Mutating a nanobody against a Paraburkholderia peptide synthase

The target is a siderophore-related nonribosomal peptide synthase from Paraburkholderia, possibly just one domain of it.

Target sequence: MNGEVTELRDHAFARAAEANAHKDAESTELSAAIRCEAATRARVAISHQRLLRQRALVHGLAVGGVDQSFARHCLQGLEDSFHALSLIWEMRLHKLDALLDSEAR

Starting nanobody, numbered sequentially along the chain: QVQLQESGGGLVQPGGSLRLSCSASGSTRRILAMGWYRQALGKQRELVANIPLSGEINYIDSVKGRFTISRDNAKNMVYLQMNSLKPEDTAVYFCNAESISARSRTGSEEYWGQGTQVTVSS

Co-folded model of the target and the binder:
Amino acid sequence: MNGEVTELRDHAFARAAEANAHKDAESTELSAAIRCEAATRARVAISHQRLLRQRALVHGLAVGGVDQSFARHCLQGLEDSFHALSLIWEMRLHKLDALLDSEAR
Amino acid sequence: QVQLQESGGGLVQPGGSLRLSCSASGSTRRILAMGWYRQALGKQRELVANIPLSGEINYIDSVKGRFTISRDNAKNMVYLQMNSLKPEDTAVYFCNAESISARSRTGSEEYWGQGTQVTVSS
Repeated sequence: MNGEVTELRDHAFARAAEANAHKDAESTELSAAIRCEAATRARVAISHQRLLRQRALVHGLAVGGVDQSFARHCLQGLEDSFHALSLIWEMRLHKLDALLDSEAR
Repeated sequence: QVQLQESGGGLVQPGGSLRLSCSASGSTRRILAMGWYRQALGKQRELVANIPLSGEINYIDSVKGRFTISRDNAKNMVYLQMNSLKPEDTAVYFCNAESISARSRTGSEEYWGQGTQVTVSS
């Protein structure tokens, strides 16, 4: 009379299959989060380089006593763009940290 | 929140060399750039060298060819190799980090170390 043992093994097998599917999905989500964070980081770095160059331009004009009003206006635009990208990057980092913490558990 | 700790300062003769180190801890994954500033007695703090996450390393003209900034991302360390030191390099040297910040109006915040004294004297 093996019906109970077979049924328990069928449940255990289904349990193992569900656990593997969850683990695979979590690993895929982590891989995507890593790629998204890296892509956003690259965009932030480019935006940050532009910001650094514009800050240097504004400083140089100020030291030279040259009208800096246009350069400061452009700087404001670059600061706004950089701020928006930094918010996105922080969101990507938060998502990645949460997934890494979940995997460690 | 980023904490910075400098080391490597000291007294050296003209023409000598020093290597400054800066250790970063805390939320280091958010760092965009690290650098060194210096402040001589009675003067304003000035940039010496900057190493961004990506892009060009920057030096002030007076240190080009003599100073080299580098970083070790695995150790969260930034270094300033200072060669051919001159009396005018005498200053407190500060490590600096620029980090993204959602709460900052400009998208980033700066963090500073306590500084390390470099004295170049006969």

All structures and effects described here are a structural model's predictions, and none has been measured.

The first step, L32R/G107I, is computed to be strongly unfavorable. In the starting design, L32 in the nanobody's CDR1 loop rests against the target's H48, F82 and W89, while G107 in CDR3 makes a backbone hydrogen bond to the target's S86. The mutant cannot be placed on the target with confidence. A charged arginine may suit that aromatic patch poorly, and a branched isoleucine may restrict the loop where glycine left it free, but the two effects cannot be separated. The starting sequence remains the working design.

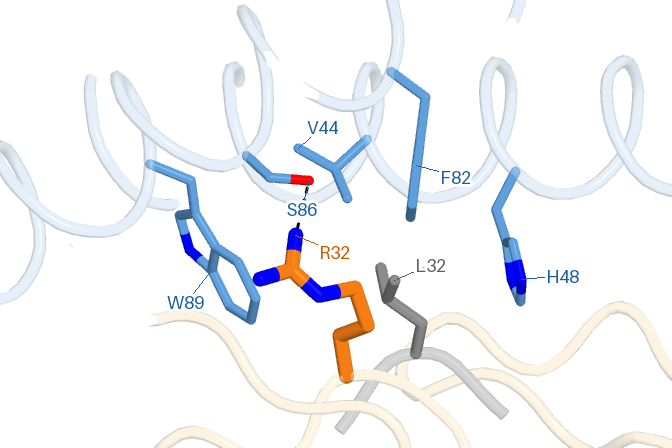
L32R near the target's H48, F82 and W89, with the old side chain in gray, the new one in orange and target residues in blue. Dashes in these pictures mark polar contacts in a single prediction; only those that persist from model to model count as bonds in the text.

With A102K/G107K, predicted binding is reduced. Both original CDR3 residues hydrogen bond through their backbones, A102 to the target's E90 and G107 to its S86. With lysines there, the model finds no reliable binding position. Backbone bonds need a close approach, which long side chains could obstruct even with the opposite charge of E90 nearby. Neither lysine is kept.

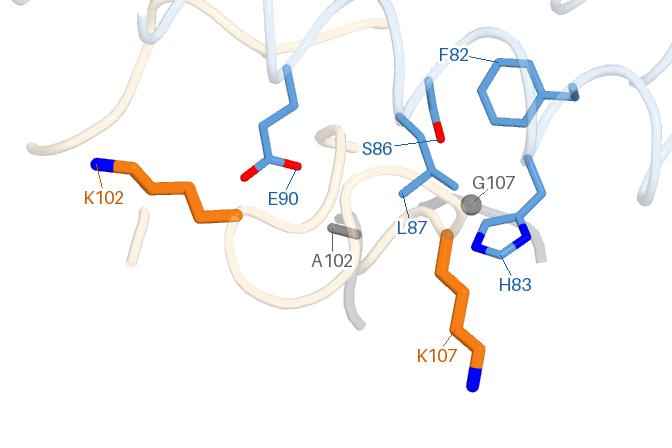
A102K/G107K laid onto the earlier design's pose, beside the target's F82, H83, S86, L87 and E90.

A33H gives a poorer predicted binder. A33 in CDR1 only grazes the target's H48, and the histidine version has no dependable placement. There may be too little room for a ring, though such a faint original contact says little about the cause. Alanine stays.

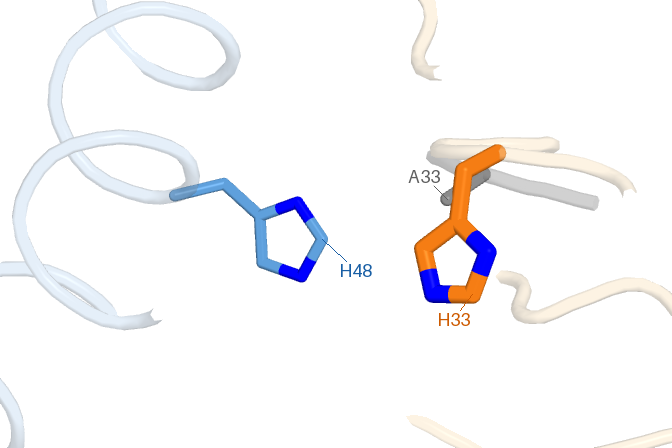
A33H next to the target's H48.

L53F/S108T is predicted to destabilize the complex. L53 in CDR2 lies against the target's R41, and S108 in CDR3 against its F82. Both mutations keep the general chemistry while adding bulk, a ring in one case and a methyl branch in the other. The resulting arrangement is uncertain, so either could be responsible, and both are dropped.

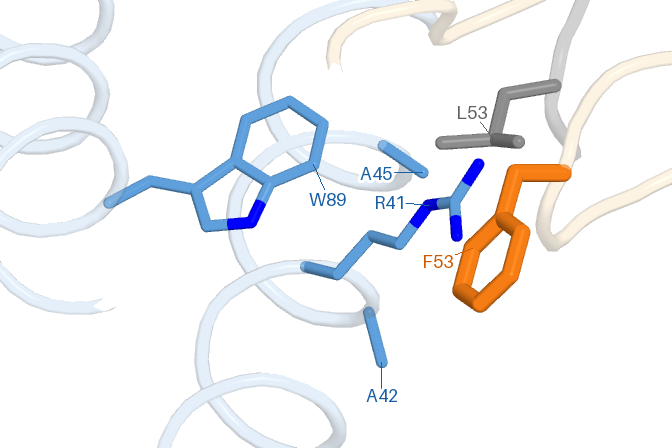
L53F with the target's R41, A42, A45 and W89.

L32Y/T106W is predicted to diminish binding sharply. The tyrosine replaces the leucine that meets the target's H48, F82 and W89. The tryptophan replaces a CDR3 threonine that only brushes the target's R55, E79, F82 and H83. Aromatic rings often pair well with other rings, but they need space and the proper angle, and no convincing complex emerges here. The working design is still the starting one.

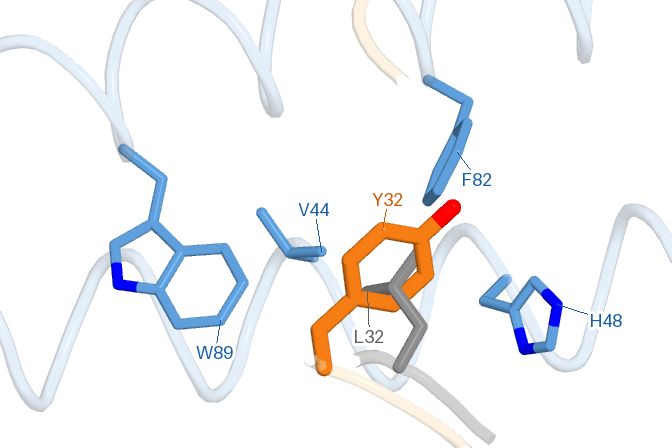
L32Y among the target's V44, H48, F82 and W89.

R29S is computed to be favorable. R29 in CDR1 had a salt bridge with the target's D97, whereas serine just skims the target's W89 and L93. The neighboring R30 takes over the bridge, and in CDR2, P52 gains contact with the target's L52 and L53 with its A45. Meanwhile, the backbone hydrogen bonds from the nanobody's A102, S104 and G107 disappear. The gain may come from this redistribution of contacts more than from serine itself. R29S enters the working design.

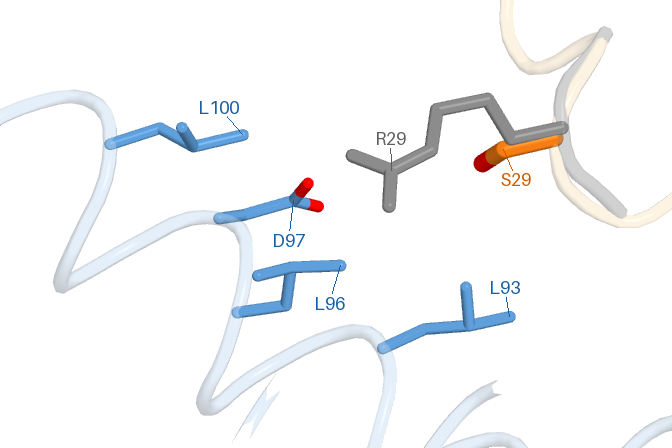
R29S near the target's L93, L96 and D97.

I100A makes a much poorer predicted binder. I100 in CDR3 spans the target's S86, W89 and E90, while alanine reaches only W89. The nanobody's S104 and G107 recover their backbone bonds, but the R30 salt bridge and the newly gained CDR2 contacts are lost. In this version of the nanobody, isoleucine seems to support the arrangement reached in the previous step, and it is retained.

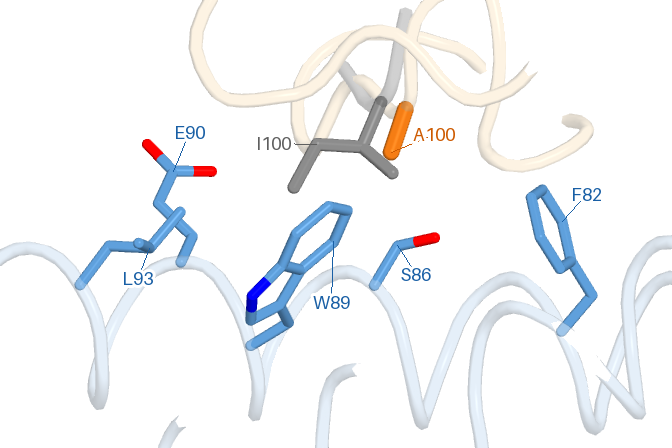
I100A facing the target's F82, S86, W89, E90 and L93.

I100Y also greatly reduces predicted binding. Where isoleucine fitted against the target's S86, W89 and E90, tyrosine leaves the model unable to settle on a complex. A long, rigid ring is plausibly too much for a position this close to the target helix. The working design does not change.

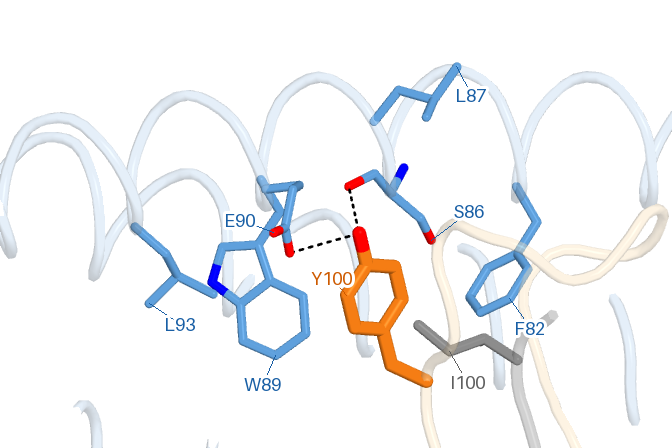
I100Y with the target's F82, S86, L87, W89, E90 and L93.

S101D/S104R, both in CDR3, is predicted to boost binding. S101 had no consistent contact, and the aspartate sits near the target's E90, a pairing of like charges that would normally be a cost. S104 lightly touched the target's H83, and R104 now bonds to it through the backbone. The nanobody's A102 also gains a backbone bond to H83 and nestles against the target's S86 and L87, although R30 loses its bridge to D97. Better seating of the loop may outweigh those costs, but neither mutation can be credited alone. Both are carried forward.

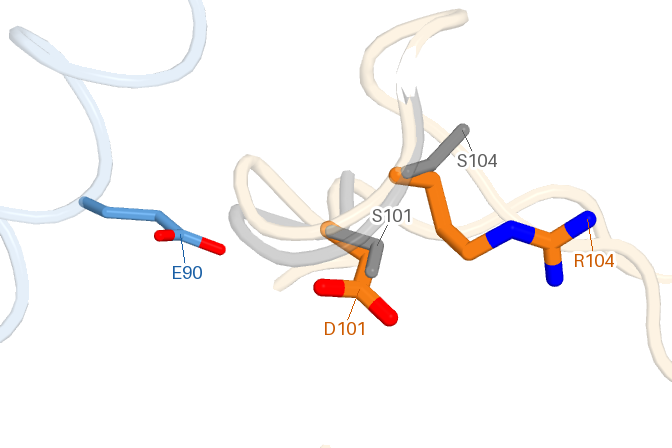
S101D/S104R with the target's E90.

L32D is computed to be unfavorable. The leucine's contacts with the target's H48, F82 and W89 dwindle to a glancing touch on H48, and the nanobody shifts. Its A33 now meets the target's L52, and its framework residue L47 reaches the target's A56 and H59. In exchange, the nanobody's R30, L53 and S54 lose contact with the target's L93, A45 and Q49, respectively. This single mutation suggests that the aromatic patch prefers a hydrophobic side chain of leucine's size, which fits the earlier results with arginine and tyrosine. L32 stays.

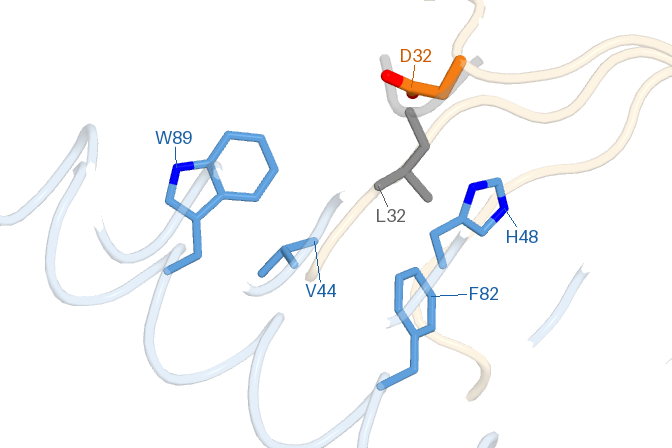
L32D beside the target's V44, H48, F82 and W89.

With S29R/I100A, predicted binding is improved. The restored R29 swaps serine's faint contacts for a salt bridge to the target's D97. Position 100 gives up the target's F82, S86 and E90 and keeps only W89. The nanobody's D101 is no longer close to E90, while its A102 loses contact with S86 and a backbone bond to E90.

I100A was very costly earlier, but it now comes with R29, D101 and R104. Relief of the repulsion between D101 and the target's E90 is one possible reason for the difference, though this step does not isolate it. A mutation's effect can depend heavily on its neighbors. Both changes join the working design.

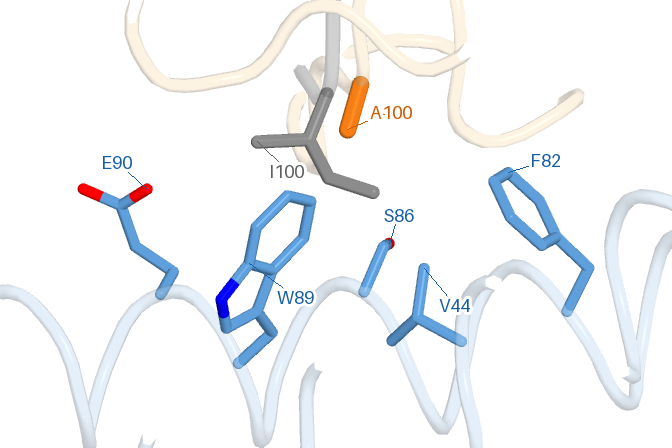
I100A with the target's V44, F82, S86, W89 and E90.

S108M is predicted to diminish binding. Serine was only at the fringe of the target's R55 and F82, while methionine lies against its H48, L51 and F82, and the nanobody's L32 picks up the target's V44. However, E56 in CDR2 loses its salt bridge to the target's R53. The bulkier residue may nudge the nanobody enough to cost more than the added packing returns. Serine is kept.

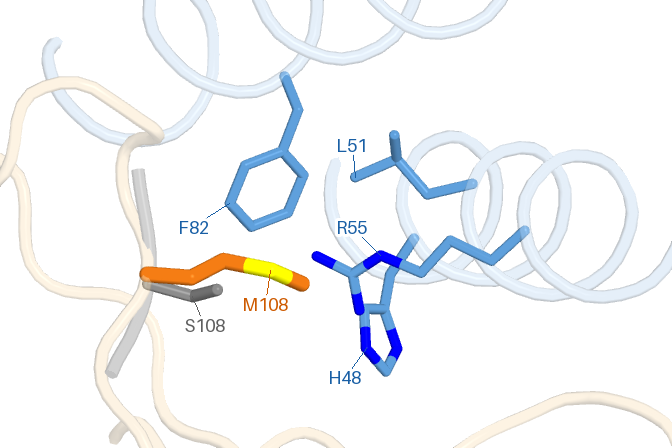
S108M among the target's H48, L51, R55 and F82.

A102L/G107L is computed to be highly unfavorable. A102 had a backbone bond to the target's H83 and sat against its L87, while G107 lightly touched its F82, H83 and S86. With the leucines, the binding position becomes uncertain. Charged and hydrophobic replacements have now both fared poorly at this pair, which points to size or backbone freedom as the limit at one or both positions. The small residues remain.

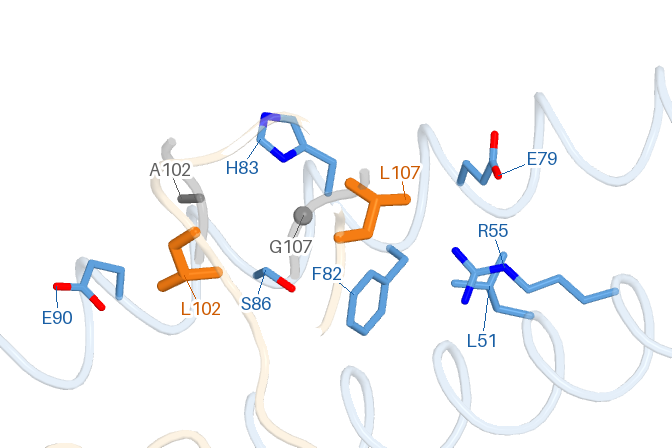
A102L/G107L near the target's F82, H83, S86 and E90.

P52L is predicted to stabilize the complex. In CDR2, the proline touched the target's L52, and the new leucine keeps that contact while extending to the target's Q49. The nanobody's E98 loses a salt bridge with the target's R55, yet the balance is favorable. Leucine's longer reach probably lets it cover more of this helix face, including the nonpolar stem of the glutamine. P52L goes into the working design.

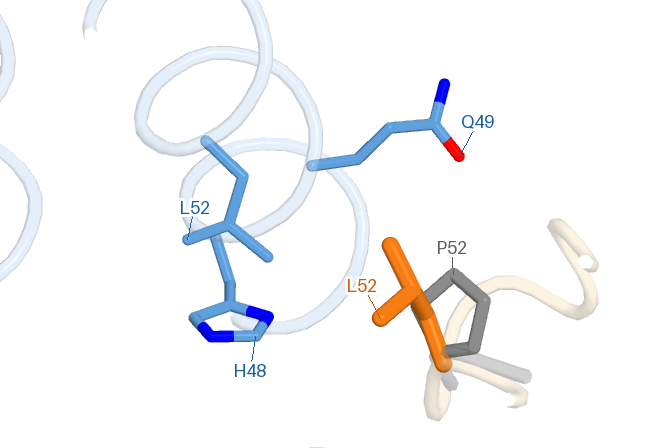
P52L against the target's H48, Q49 and L52.

R30N leaves predicted binding essentially unchanged. R30 in CDR1 lies along the target's W89 and L93 and forms a salt bridge with its E90, while asparagine keeps only the W89 contact. The contacts do not explain why this costs so little, although exposed salt bridges often add little because water competes for the charges. The working design keeps arginine.

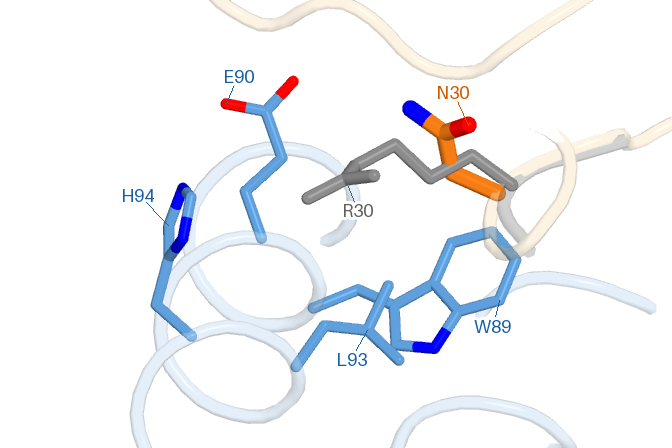
R30N near the target's W89, E90, L93 and H94.

R29S is computed to be about neutral this time. The arginine's contact with the target's L93 and its bridge to D97 give way to serine's slight touches on W89 and L93. That bridge therefore appears dispensable here, which also cautions against crediting R29 alone for the gain from S29R/I100A. R29 remains.

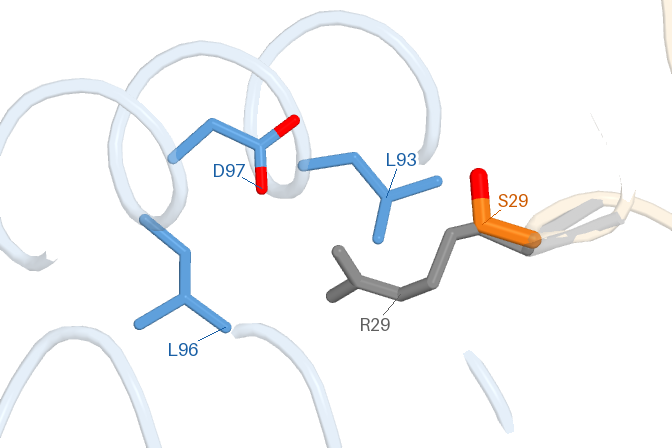
R29S with the target's L93, L96 and D97.

L52E/L53T yields a far poorer predicted binder. The nanobody's E52 still lies against the target's Q49 and L52, but T53 nearly loses the contact that leucine had with the target's A45. The nanobody's S54 also stops packing against A45 and Q49. New contacts from its L32 to the target's V44 and W89, and a hydrogen bond from its E56 to Q49, do not compensate. A charge against a leucine and a shorter, polar neighbor probably weaken this hydrophobic patch, though their shares are unknown. Neither is kept.

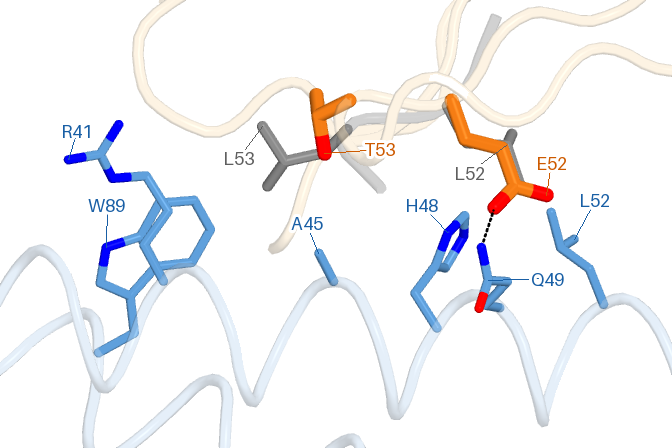
L52E/L53T facing the target's R41, A45, H48, Q49, L52 and W89.

The best design is the one reached with P52L, and it differs from the start by P52L/I100A/S101D/S104R. It is a far better predicted binder than the starting nanobody, and its interface is modelled with confidence.

Final sequence: QVQLQESGGGLVQPGGSLRLSCSASGSTRRILAMGWYRQALGKQRELVANILLSGEINYIDSVKGRFTISRDNAKNMVYLQMNSLKPEDTAVYFCNAESADARRRTGSEEYWGQGTQVTVSS

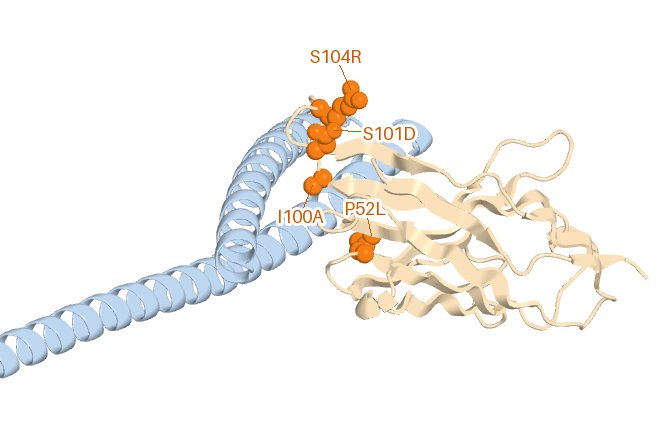
The whole final complex, with the target in pale blue, the nanobody in pale orange and the side chains that differ from the start as orange spheres.

For this helical target, the predictions favor moderately sized hydrophobic side chains at a few sites. The nanobody's L32 covers the target's H48 and F82, with its E98 also hydrogen bonding to H48. In CDR2, leucines at 52 and 53 cover the target's A45, Q49 and L52, supported by S54 hydrogen bonding to Q49 and E56 pairing with the target's R53. Designs with charged or aromatic residues at 32, or with glutamate and threonine at 52 and 53, fare worse.

In CDR3, the predictions favor a close backbone approach, with A102 and R104 bonding to the target's H83 and G107 to its S86. That argues for keeping 102, 107 and 108 small, as well as 33 in CDR1. Position 100 meets the target's W89 and depends on context: isoleucine is preferred in the earlier loop, alanine does well alongside R29, D101 and R104, and tyrosine is best avoided. The arginines at 29 and 30 complement the target's D97 and E90, but either can be replaced singly at little predicted cost. Above all, the predictions disfavor added bulk where the loops already lie close to the target.